Designing a minibinder against an MTH865-like protein

The target is an MTH865-like family protein from Euryarchaeota.

Target sequence: MSVKEDIRTQIIRELKHAKFPIDTPEKLLGSFPDGGQTTCRSGDIVLTVQDASKIIKPNDFPFKSSQEVAKVIVDRAGL

Starting binder sequence: SPRPLSVFEVFLFNQARKAKEAGDREAIVKYARKLVEEFGDRLDELLRYLEKIFGEEEAREVLREALQ

Modelled complex:
């Protein structure tokens, strides 16, 4: 499994209880089990939700699914 | 032993790579300055990553400009 797919899958899993749409940065962080400290790892890459939030833009909101959140993060990071 | 890269650092390296492909020196230096902020005193590690993108000579020049 590639790093990209591994991280994507972990983000989706960490959002399994989230309520959509997610329309604010505050709701996005609150949707993860440990908020901004929620961590995903693959190979030599570490993702915290706090770090991932640095690459999310206001125009990305609202998110309609966990797949959409994961796609924006992994694609924009260039994983 | 090498520490993991954060997803934000990966993003910044990829933006620098895109800037190189576009021939956009101002953008290269902009992203390199952000990487200097993220790496702090670990500039020897940063230089090694930049060498993978730019080659040895250009990586040193990019880092030198980013430190100004």

All structures and binding effects described here are predicted by computation, and none has been measured in a laboratory.

The first design makes the swap F11Q in the binder's first helix and is expected to be a much weaker binder than the starting sequence. Phe11 rests against the target's Ile55, Arg76 and Ala77, whereas with glutamine no reliable complex emerges. A polar amide is probably a poor substitute for a broad, greasy ring on this largely nonpolar patch. The starting sequence remains the current lead.

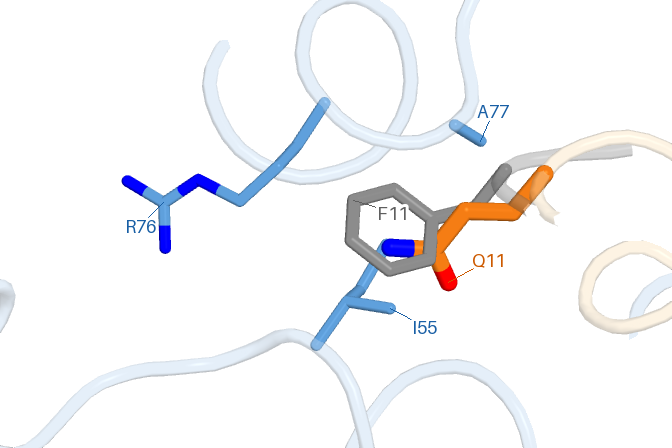
F11Q beside the target's Ile55, Arg76 and Ala77, with the old side chain in gray, the new one in orange and target residues in blue. Dashes in these pictures mark polar contacts in a single prediction; only those that persist from model to model count as bonds in the text.

With V10E, predicted binding is far weaker. The binder's Val10 touches Leu79 at the end of the target chain, and the glutamate version has no dependable bound position. Pressing a charge against a leucine would cost it water without supplying a partner, which may explain the loss.

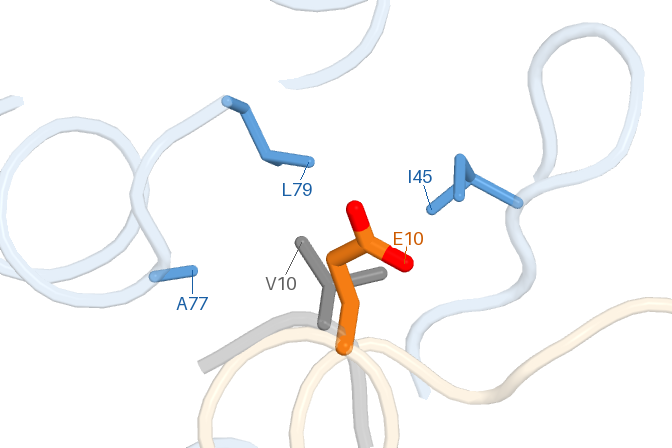
V10E with the target's Ile45, Ala77 and Leu79.

The swap N14W is predicted to be very harmful. The binder's Asn14 hydrogen-bonds to the backbone of target residues Ala77 and Gly78, where a helix gives way to the final loop. With tryptophan, the binder's placement becomes uncertain. The large ring likely cannot fit close enough to reproduce those bonds.

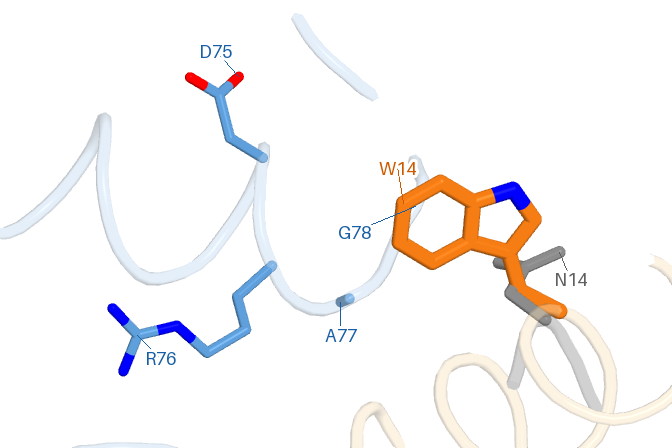
N14W with the target's Asp75, Arg76, Ala77 and Gly78.

In the loop before the binder's first helix, L5A gives a poorer predicted binder. Leu5 forms backbone-to-backbone hydrogen bonds with the target's Asp44 and Val46, at the edge of a strand, and the alanine design cannot be placed with confidence. Alanine has the same backbone groups, so the contacts alone do not explain this. The longer side chain may help hold the loop in shape.

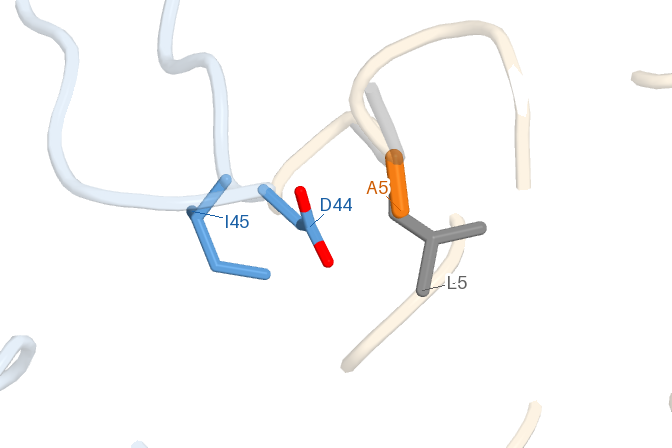
L5A near the target's Asp44 and Ile45.

Next comes V7Y, which is expected to hurt a great deal. Val7, early in the binder's first helix, makes a backbone hydrogen bond with the target's Val46 and nestles its side chain among Leu47, Asp51 and Ala52. Tyrosine yields no convincing complex. The space between the target's strand and helix may be too tight for the ring, or unwelcoming to its hydroxyl.

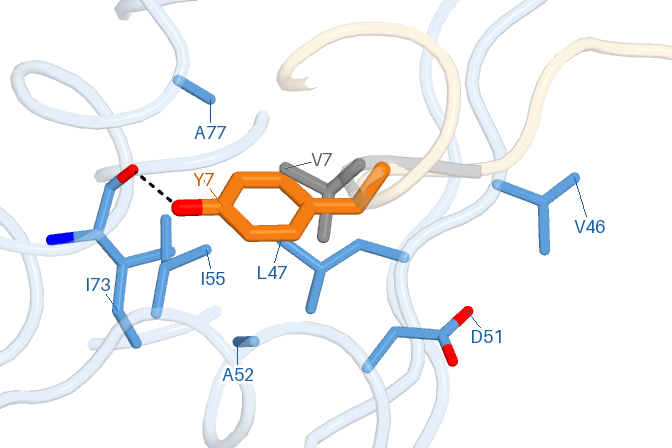
V7Y among the target's Val46, Leu47, Asp51, Ala52, Ile55, Ile73 and Ala77.

V7F, at the same position, is also expected to be a much weaker binder. Again, the valine's backbone bond and snug packing give way to an unreliable arrangement. Phenylalanine has no hydroxyl, so aromatic bulk is the likelier problem in both designs.

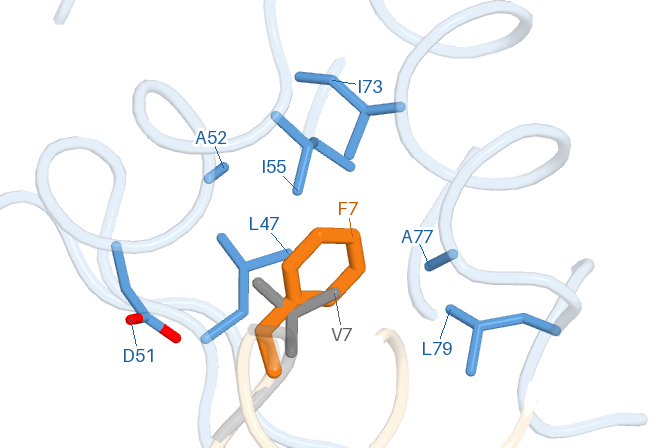
V7F among the target's Leu47, Asp51, Ala52, Ile55, Ile73, Ala77 and Leu79.

The swap F8Y is predicted to be harmless, though it brings no gain. The binder's Phe8 lies against Lys54 and Ile55 on a target helix. Tyr8 keeps Lys54 and trades Ile55 for Asp51, while the binder's Val10 loses touch with the target's Leu79. Charged neighbours suggest a partly exposed site where a hydroxyl can be accommodated. The current lead keeps its phenylalanine.

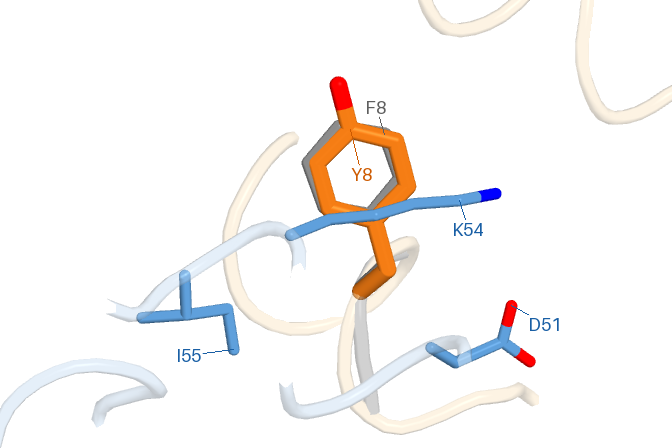
F8Y with the target's Asp51, Lys54 and Ile55.

Predicted binding is essentially unchanged by L5M. The binder's Met5 makes the same backbone hydrogen bonds to the target's Asp44 and Val46 as leucine does. Set beside the alanine result, this suggests that a sizeable nonpolar side chain supports the loop and that its exact shape matters less. The swap is not kept.

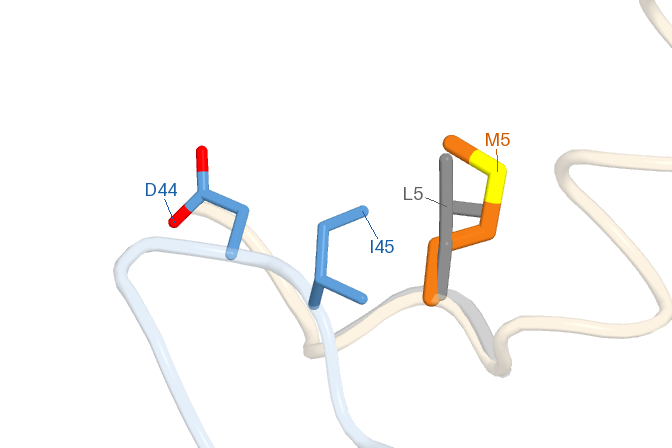
L5M near the target's Asp44 and Ile45.

The design carrying V7A is a far poorer predicted binder. Where the binder's valine sits against the target's Leu47, Asp51 and Ala52, alanine offers only a methyl group, and no trustworthy complex forms. It probably leaves the pocket underfilled, so this site seems to penalize too little volume as well as too much.

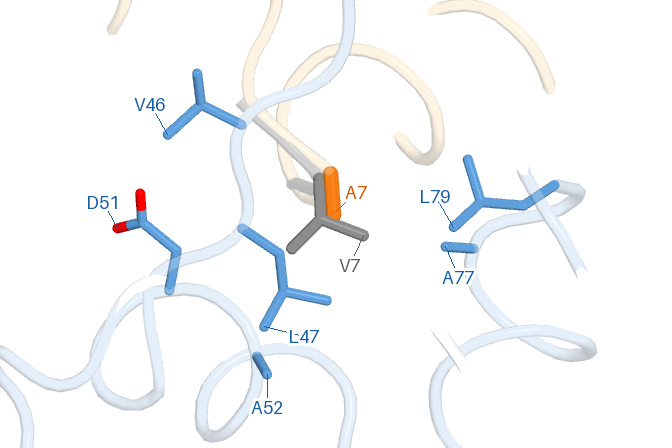
V7A among the target's Val46, Leu47, Asp51, Ala52, Ala77 and Leu79.

With N14T, predicted binding is stronger. The binder's Asn14 bonds to the backbone of both Ala77 and Gly78 on the target, while Thr14 keeps the bond to Ala77 and packs against Gly78. Threonine pairs a hydroxyl with a methyl group in a compact side chain, which plausibly suits a close approach that tryptophan cannot make. This design becomes the current lead.

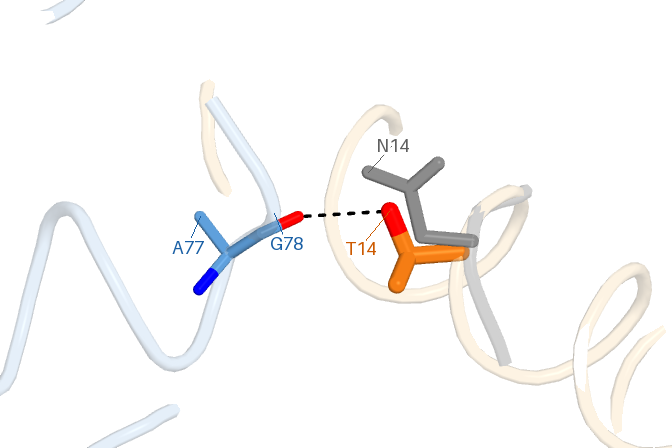
N14T with the target's Ala77 and Gly78.

Adding V7I is expected to help. In the current lead, the binder's Val7 touches the target's Leu47, Asp51, Ala52 and Ile55. Ile7 retains these contacts and the backbone bond to Val46, and also reaches Ala77 and Leu79. One extra carbon appears to fill the pocket more completely without the bulk of a ring. The current lead now carries both N14T and V7I.

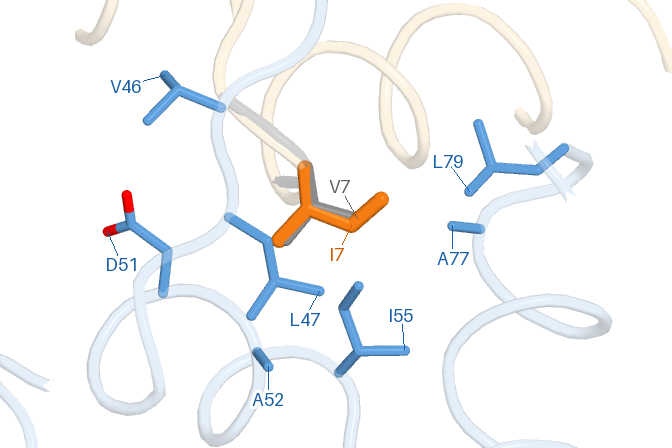
V7I among the target's Val46, Leu47, Asp51, Ala52, Ile55, Ala77 and Leu79.

At the binder's amino terminus, S1D makes no real difference to predicted binding. Neither serine nor aspartate holds a lasting contact with the target, so the added charge presumably stays in water. Ser1 is retained.

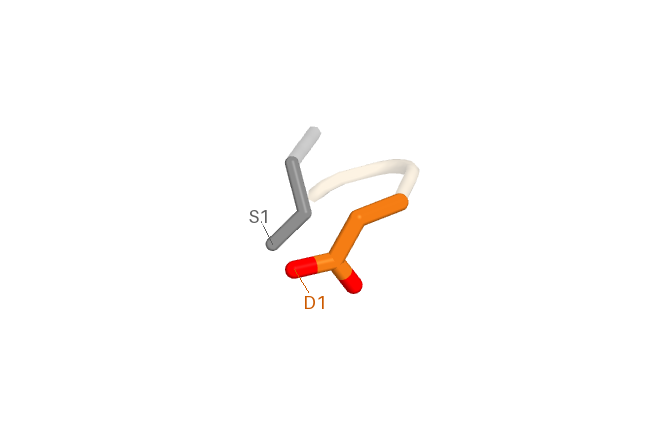
S1D, with no target residue close enough to be drawn.

The swap Q15F is expected to make a much weaker binder. Gln15, in the binder's first helix, only grazes the target's Arg76, yet with phenylalanine the binding arrangement becomes doubtful. So faint a contact does not account for the drop. A rigid, nonpolar ring may simply be ill suited to this rim of the interface.

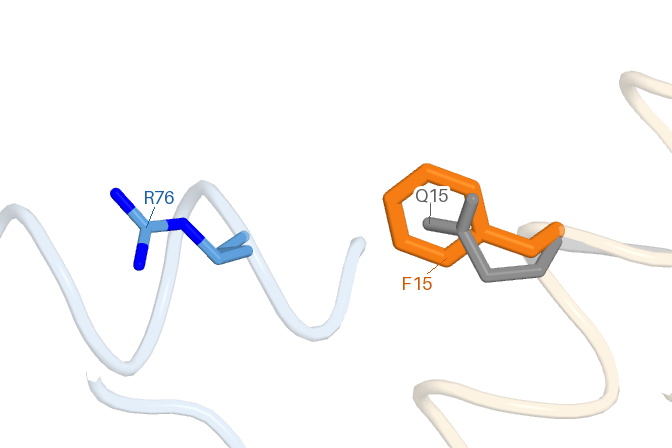
Q15F laid onto the earlier design's pose, beside the target's Arg76.

Q15R is predicted to be neutral. The binder's Arg15 gives up the glutamine's light touch on the target's Arg76 and finds no steady partner. That contact therefore seems dispensable, and a flexible polar chain can probably turn toward water in a way phenylalanine cannot. The current lead is unchanged.

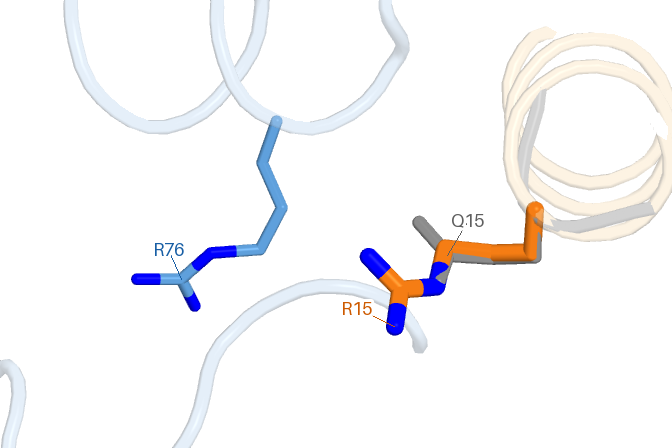
Q15R beside the target's Arg76.

Predicted binding is much weaker with I7Q. The binder's Ile7 spans the target pocket from Leu47 to Leu79, whereas glutamine leaves no well-defined complex. The two are similar in size, which points to the cost of burying a polar amide among mostly nonpolar neighbours. Ile7 stays.

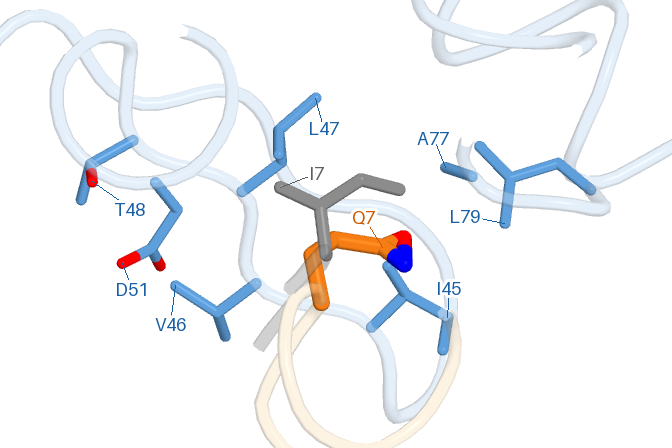
I7Q among the target's Ile45, Val46, Leu47, Thr48, Asp51, Ala77 and Leu79.

The swap P4Y, in the binder's opening loop, is predicted to be harmful. Pro4 leans on the target's Val46, and Tyr4 touches both Val46 and Asp44, so the contacts do not explain the loss. Proline's rigidity may help position the neighbouring backbone for its hydrogen bonds to the target. The current lead keeps Pro4.

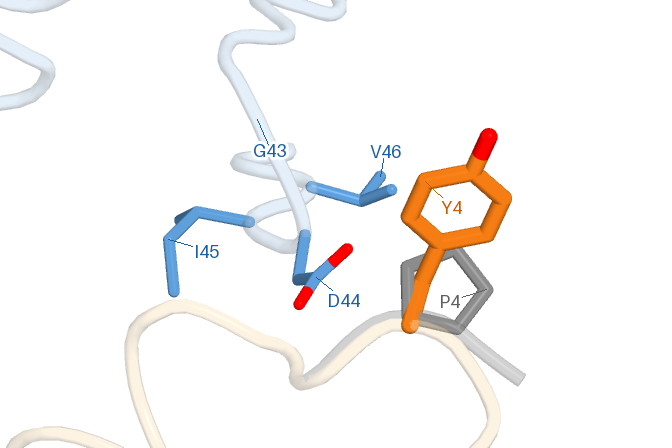
P4Y with the target's Gly43, Asp44, Ile45 and Val46.

The best design overall combines V7I and N14T. It is expected to be a much stronger binder than the starting sequence, and its interface is predicted with confidence.

Final binder sequence: SPRPLSIFEVFLFTQARKAKEAGDREAIVKYARKLVEEFGDRLDELLRYLEKIFGEEEAREVLREALQ

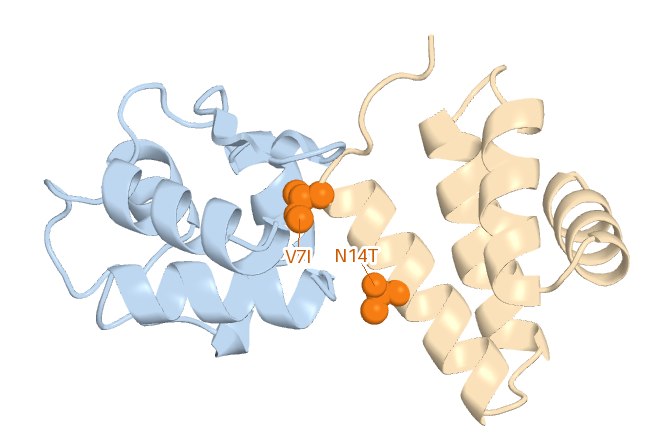
The whole final complex, with the target in pale blue, the binder in pale orange and the side chains that differ from the start as orange spheres.

For this target, the predictions favor a loop that pairs with the strand edge, followed by a helix that presents nonpolar side chains. In the binder's loop, they favor proline at position 4 against the target's Val46, and leucine or methionine at position 5, whose backbone bonds to Asp44 and Val46. Binder position 7 is the central anchor, best served by isoleucine in the pocket lined by the target's Leu47, Asp51, Ala52, Ile55, Ala77 and Leu79. Position 8 accepts phenylalanine or tyrosine against the target's Lys54, and position 11 prefers phenylalanine over Ile55, Arg76 and Ala77. At position 14, a compact hydrogen-bond donor, threonine, suits the target's Ala77 and Gly78.

The predictions argue against aromatic, tiny or polar side chains at binder position 7, glutamate in place of Val10, and glutamine at position 11. They also disfavor trimming position 5 to alanine and placing large aromatic rings at positions 4, 14 or 15. The charged swaps tried at positions 1 and 15 are tolerated but offer no predicted gain.